Designing a Minibinder Against a Fido Domain Protein

The starting design is a 68-residue minibinder whose two helices lie against a largely helical face of a Fido domain-containing protein from Bacilli. Nothing here is measured: structures and outcomes alike are computed.

Target sequence, possibly one domain of the protein: MSIYYLTVEDISKMNAFQITNYSPEEQMGIKDLTALEMAVHQPSQNIFNQELYPAMEEKAAILMINIVKRHPFFNANKRTAIMAIDSFLQFNGYEVQFELEEGIQLVIDIATYETDDFENLKGHVSKVIKSKIIK

Starting design: DEEEELRRILRVLRRAAPKLREIRARIRAARGGGDGSEEAEERVRALASRWLLFLYQVYYEELKRERQ

In binder helix 1, L6, I9 and L10 rest on a target surface that includes R79, I82, L100 and I104. Binder E2 and E5 form salt bridges with target K78 and R79, several binder arginines pair with target glutamates, and binder R31 makes hydrogen bonds near the helix's far end. Helix 2 brings W51 against target F91, and Y56 and Y59 against target F17 and M83. Each step edits the incumbent, the best design so far.

Step 1. L55S replaces a helix 2 leucine that only grazes target S87. If it is introduced, binding is predicted to stay about the same. The serine makes no lasting contact, which suggests that the leucine contributes little to the interface. The starting design remains the incumbent.

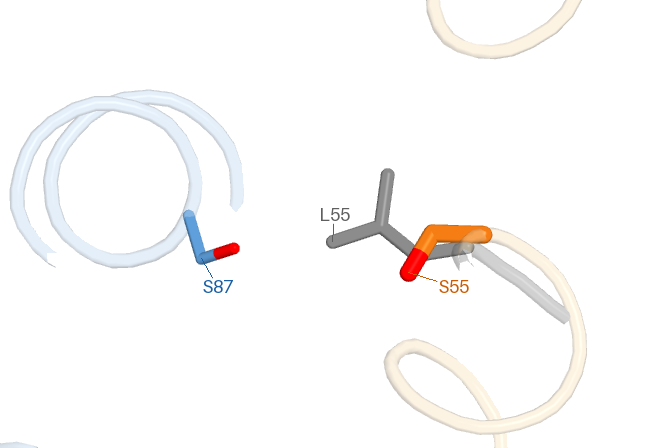
L55S beside target S87, with the old side chain in gray, the new one in orange and the target in blue. Throughout, dashed lines are the polar contacts of just the one model drawn; a bond that most other predictions lack is treated as absent in the text.

Step 2. E2R reverses the charge of a glutamate that forms a salt bridge with target K78. The variant's affinity is estimated to be lower than the incumbent's. The arginine finds no steady partner, although binder D1 now reaches target A76, K78 and R79. Placing a positive charge near the lysine is the likely cost, and the edit is dropped.

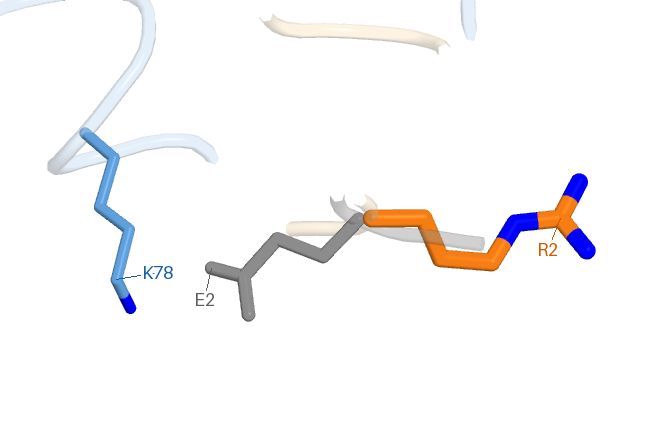
E2R beside target K78.

Step 3. I9L+Y60E changes an isoleucine lying against target Q18, R79 and I82, and a tyrosine that brushes target F17 and N21. The pair leaves the design a stronger predicted binder, and both edits are kept. The leucine has the same partners, the glutamate has no steady ones, and binder L6, L10 and W51 lose some packing. These contacts do not explain the gain, and this step cannot divide the credit.

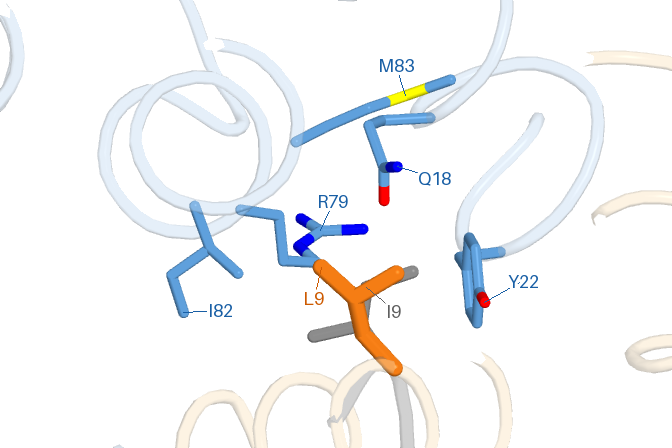
I9L among target Q18, Y22, R79, I82 and M83.

Step 4. G32A+W51F+Y56F alters a loop glycine with no target partner, a tryptophan on target F91 and a tyrosine currently on target F17. The edits are expected to raise affinity, and all are carried forward. Binder A32 and F51 make no steady contact in this model, but F56 lies against target K13, M14, F17 and M83, and binder Y59 gains a hydrogen bond to target Q90. A ring without a hydroxyl may suit the largely nonpolar patch, though no edit is isolated.

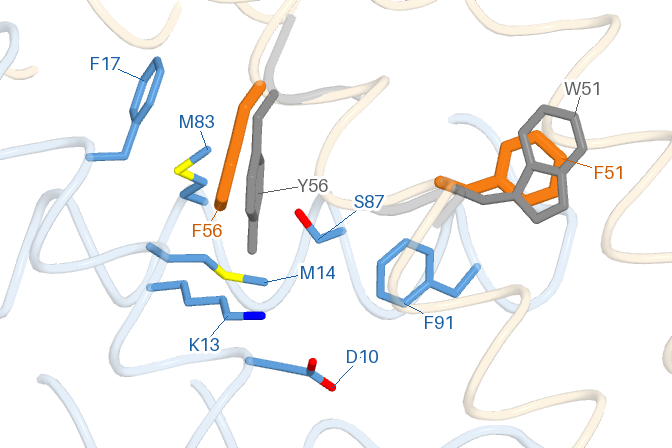
Y56F and W51F with target residues including K13, M14, F17, M83 and F91.

Step 5. E3R+F56Y+L63M changes a glutamate on target I104, the phenylalanine in that patch, and a leucine on target N21 and Y22. The prediction is a probable wash, so the incumbent stands. Binder R3 adds a salt bridge to target E101, while binder R14 loses its bridge to target E99. The tyrosine keeps the phenylalanine's partners, and the methionine keeps only target Y22. Gains and losses may cancel, and either ring appears to fit at position 56.

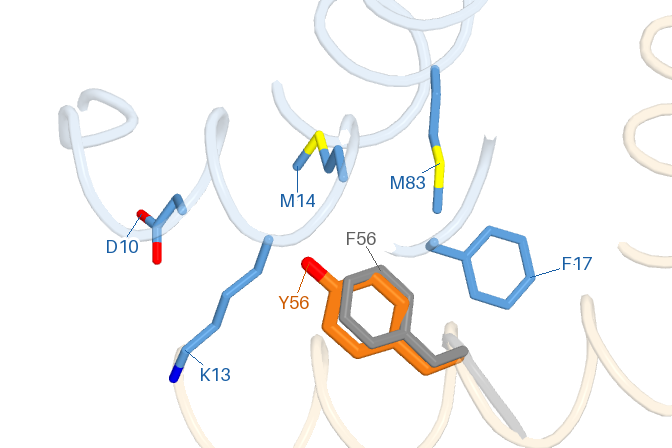
F56Y among target D10, K13, M14, F17 and M83.

Step 6. L9I+F54Y+E60Y edits a leucine on target Q18, Y22, R79 and I82, a phenylalanine with no target partner, and a glutamate now resting on target F17. The variant is predicted to bind less avidly than the incumbent and is set aside. The isoleucine loses target Q18 and I82, binder Y54 stays unengaged, and binder Y60 keeps target F17. Branching near the backbone may fit position 9 less well, but the change at 60 could equally be responsible.

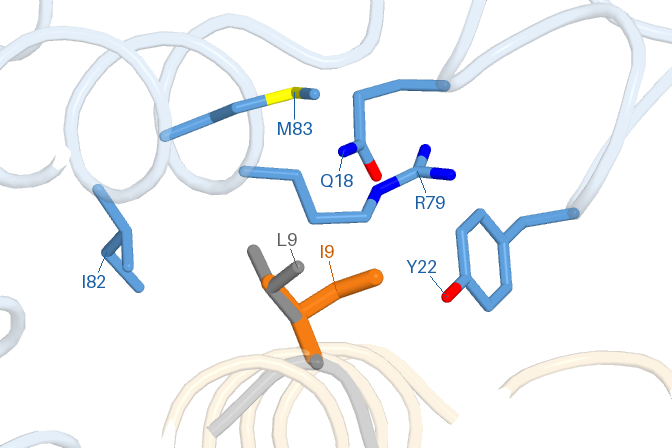
L9I among target Q18, Y22, R79, I82 and M83.

Step 7. R14K+R31D replaces two helix 1 arginines. The first pairs with target E99 and hydrogen-bonds to the target's F98 backbone; the second bonds to target N92 and the S2 backbone. With these edits, binding is predicted to weaken, and neither is kept. The lysine preserves only the salt bridge, and the aspartate disengages. Arginine's reach and multiple hydrogen-bond donors probably matter at one or both sites.

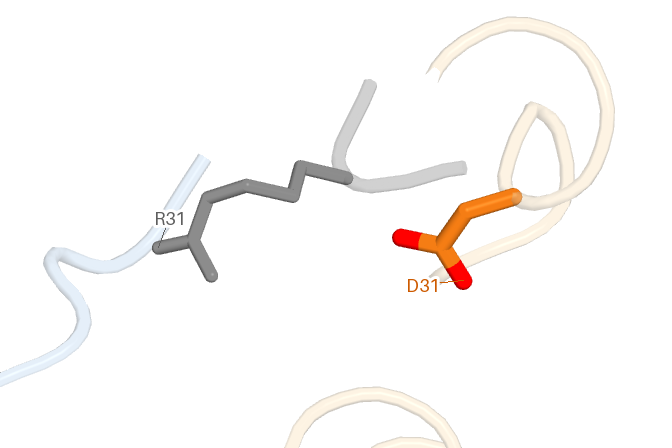
R31D, with the old binder laid onto the new pose and no target residue near enough to draw.

Step 8. L9E+R24H+I27V changes the leucine on target I82 and its neighbors, an arginine bonded to target Q90 and E95, and an isoleucine on target F91. Estimated affinity falls far below that of the incumbent, which stays. The glutamate retains only a hydrogen bond to target Q18, the histidine lies on target Q90 and F91, and the valine scarcely reaches that phenylalanine. Exchanging nonpolar packing for a charge at position 9 is a plausible cause, though not an isolated one.

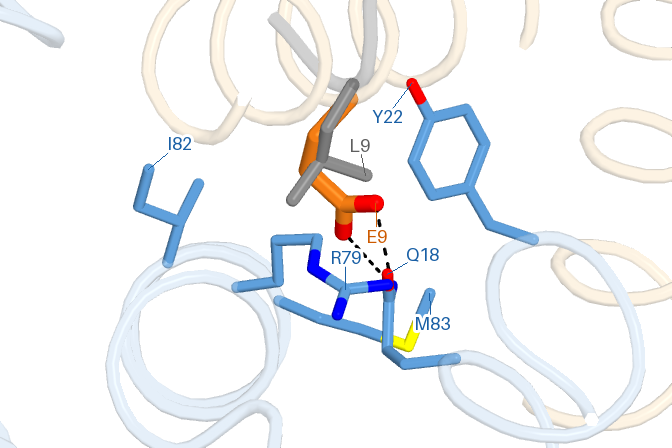
L9E among target Q18, Y22, R79, I82 and M83.

Step 9. R8W+L10H+V44F replaces an arginine on target Y22, a leucine on target L100 and G103, and a valine that skims target Y4. The edits leave a much weaker predicted binder and are discarded. The variant cannot be placed reliably on the target, so its contacts are unknown. A polar histidine may suit the leucine's site poorly, or the added bulk elsewhere may interfere.

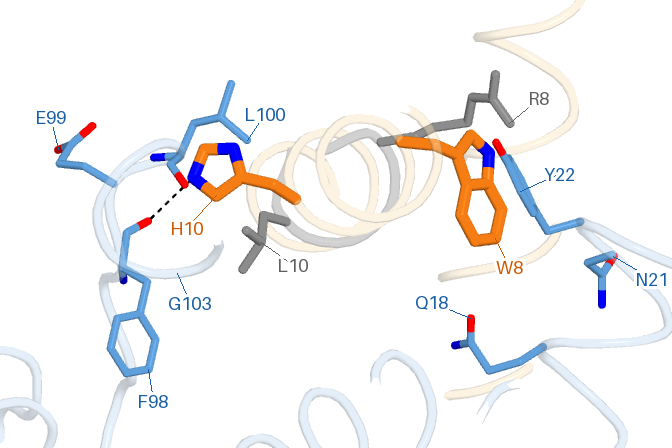
L10H and R8W with target residues including Y22, F98, L100 and G103.

Step 10. L9Y puts an aromatic ring where leucine meets target Q18, Y22, R79 and I82. The edit is expected to leave affinity about intact. The tyrosine trades target R79 for M83 and holds the other partners, so the site seems to accept a larger side chain that still offers a nonpolar face. The incumbent keeps its leucine.

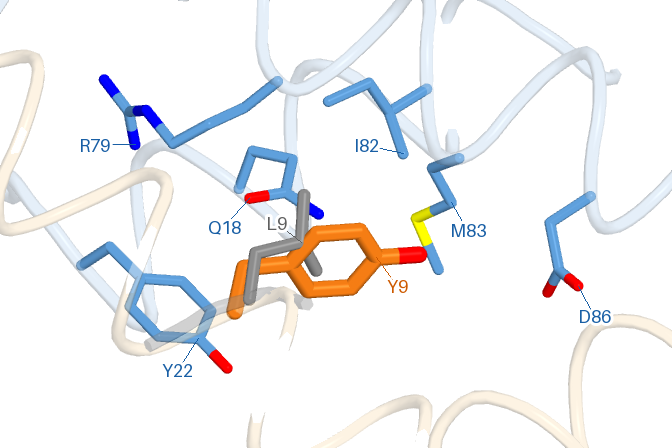
L9Y among target Q18, Y22, R79, I82, M83 and D86.

Step 11. V12E+F56V changes a valine at the edge of target Y22 and the phenylalanine on target K13, M14, F17 and M83. The prediction is a probable impairment, and a large one, so both are dropped. No dependable bound arrangement emerges. Valine is perhaps too short to cover the ring's patch, although the new charge at position 12 may also contribute.

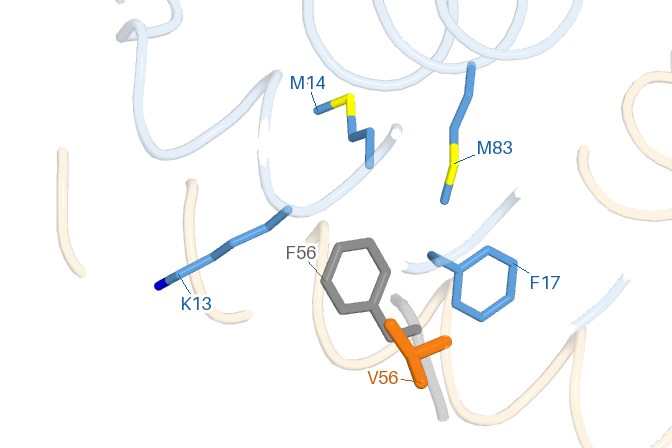
F56V laid onto the earlier design's pose, with target K13, M14, F17 and M83.

Step 12. R24D reverses the charge of the arginine that hydrogen-bonds to target Q90 and forms a salt bridge with target E95. The variant is predicted to bind more avidly than the incumbent, and replaces it. The aspartate only grazes target Q90 and G93, and binder Y59 loses its bond to that glutamine. The gain belongs to this edit alone, yet the contacts do not explain it.

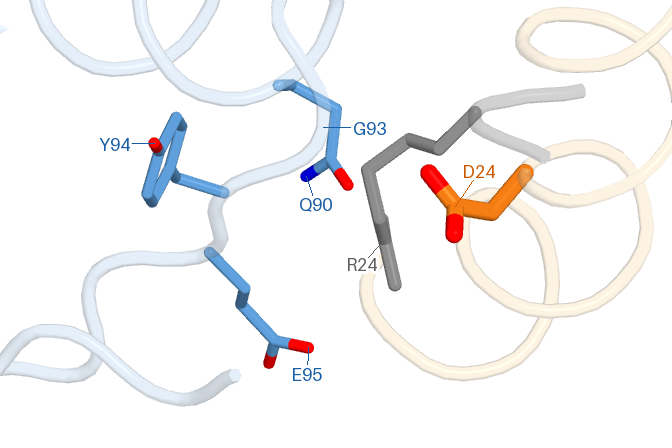
R24D beside target Q90, G93, Y94 and E95.

Step 13. R7P+R14L replaces an arginine that lies on target L100 and I104 and pairs with E101, and another that now just brushes target F98, E99 and L100. If both are introduced, binding is predicted to weaken greatly, so the incumbent stands. The modelled complex is too uncertain to show contacts. Proline lacks a backbone hydrogen-bond donor and may disrupt helix 1, though its effect cannot be separated from the leucine's.

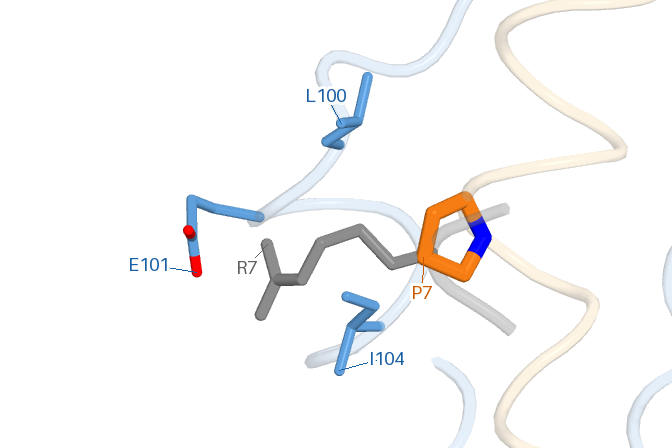
R7P laid onto the earlier design's pose, with target L100, E101 and I104.

Step 14. F51Y+F56K+E60Q edits a phenylalanine now on target S87 and F91, the phenylalanine on target K13, M14, F17 and M83, and the glutamate on target F17. Affinity is estimated to be far lower than the incumbent's, and none is kept. The variant has no reliable placement. A lysine on a nonpolar patch, beside the like charge of target K13, is the most plausible of the possible causes.

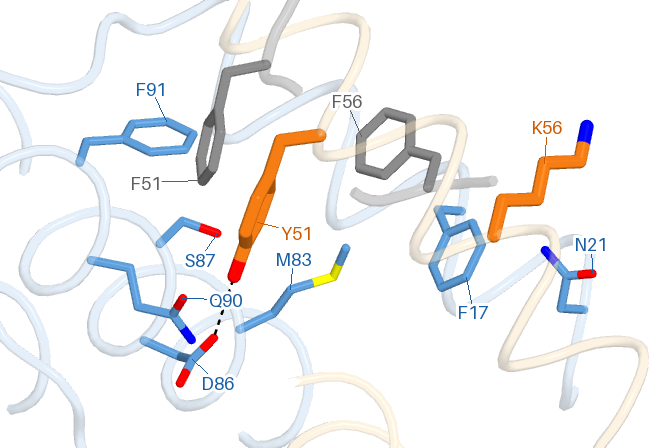
F51Y and F56K with target residues including F17, M83, S87 and F91.

Step 15. E2N+L10F changes the glutamate paired with target K78 and the leucine on target L100 and G103. The pair leaves an about equally good predicted binder and is not adopted. The asparagine makes no steady contact, though binder D1 takes up target K78. The phenylalanine adds target I82, F98 and I104, and this wider packing may offset the lost salt bridge.

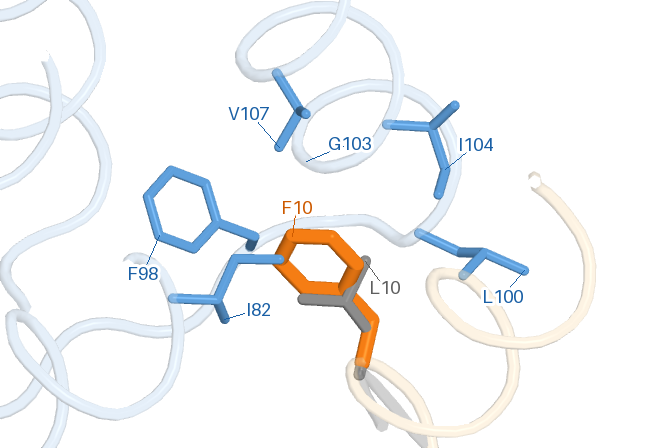
L10F among target I82, F98, L100, G103, I104 and V107.

Step 16. E60Y replaces the helix 2 glutamate resting on target F17. The edit is expected to lower affinity sharply and is dropped. The tyrosine lies against target N21 instead, while binder L6 and L10 pick up target I104. Such small shifts do not account for so large a loss, but the result suggests that position 60 contributes to the outcomes of steps 3 and 6.

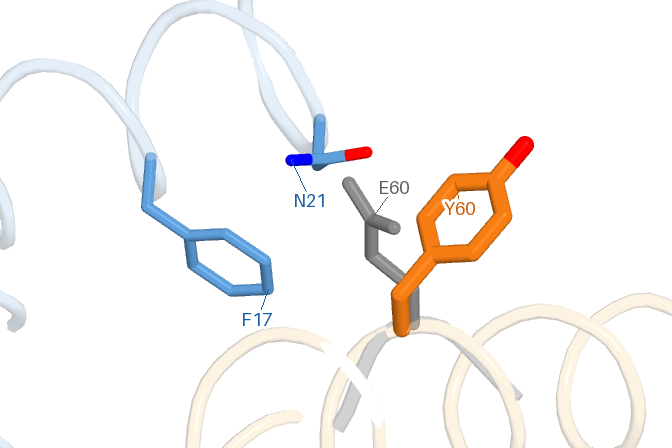
E60Y beside target F17 and N21.

Step 17. L9Q+L10Y changes adjacent leucines, the first on target Q18, Y22, R79 and I82, the second on target L100 and G103. A large impairment is the predicted result, and the incumbent stays. The glutamine hydrogen-bonds to target Q18 and the R79 backbone, and the tyrosine packs widely and bonds to the target's G103 backbone. Binder E5 and R31 lose some contacts. The new bonds may not repay the cost of stripping water from these polar groups, though neither edit is isolated.

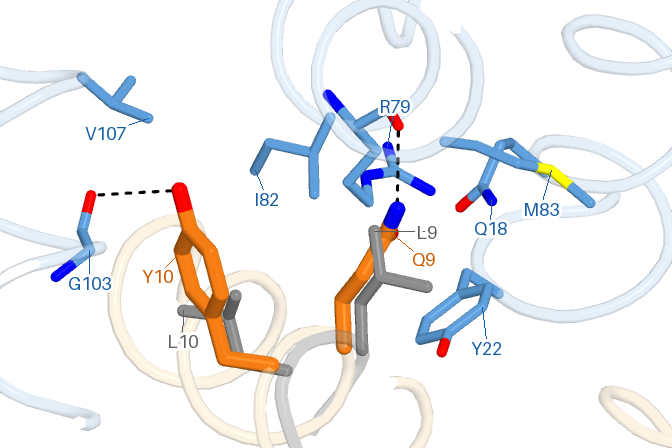
L10Y and L9Q with target residues including Q18, R79, I82, G103 and V107.

The best design is that of step 12, which carries I9L+R24D+G32A+W51F+Y56F+Y60E. It is predicted to bind far better than the start, and its interface is modelled with confidence.

Final design: DEEEELRRLLRVLRRAAPKLREIDARIRAARAGGDGSEEAEERVRALASRFLLFLFQVYEEELKRERQ

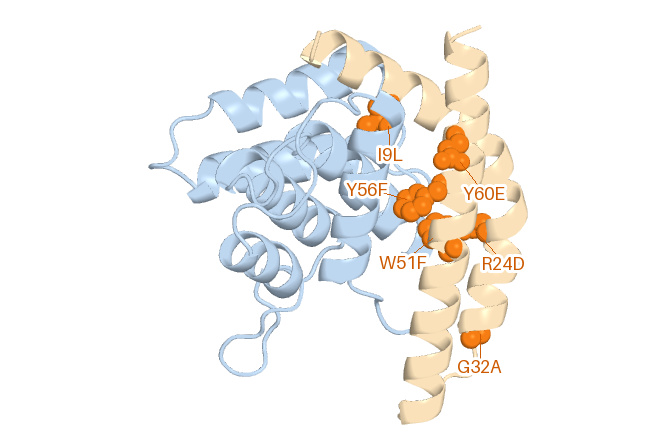
The final complex, with the target in pale blue, the binder in pale orange and side chains that differ from the start as orange spheres.

The predictions favor a nonpolar anchor on each helix. On helix 1, binder L9 covers target Y22 and I82, and binder L10 covers target L100 and G103. Tyrosine is tolerated at 9, as phenylalanine appears to be at 10. On helix 2, position 56 is best served by an aromatic ring over target M14, F17 and M83, with binder F51 and Y59 extending the packing.

Around these anchors, the predictions favor glutamate at binder position 2, facing target K78, and keeping arginine at 7, 14 and 31, although those arginines are tested only in combinations. Single edits support glutamate over tyrosine at 60 and aspartate over arginine at 24, for reasons the contacts leave unclear. The predictions disfavor arginine at 2 and, on the evidence of combined edits, glutamate or glutamine at 9, polar rings at 10, short or charged side chains at 56, and proline within helix 1.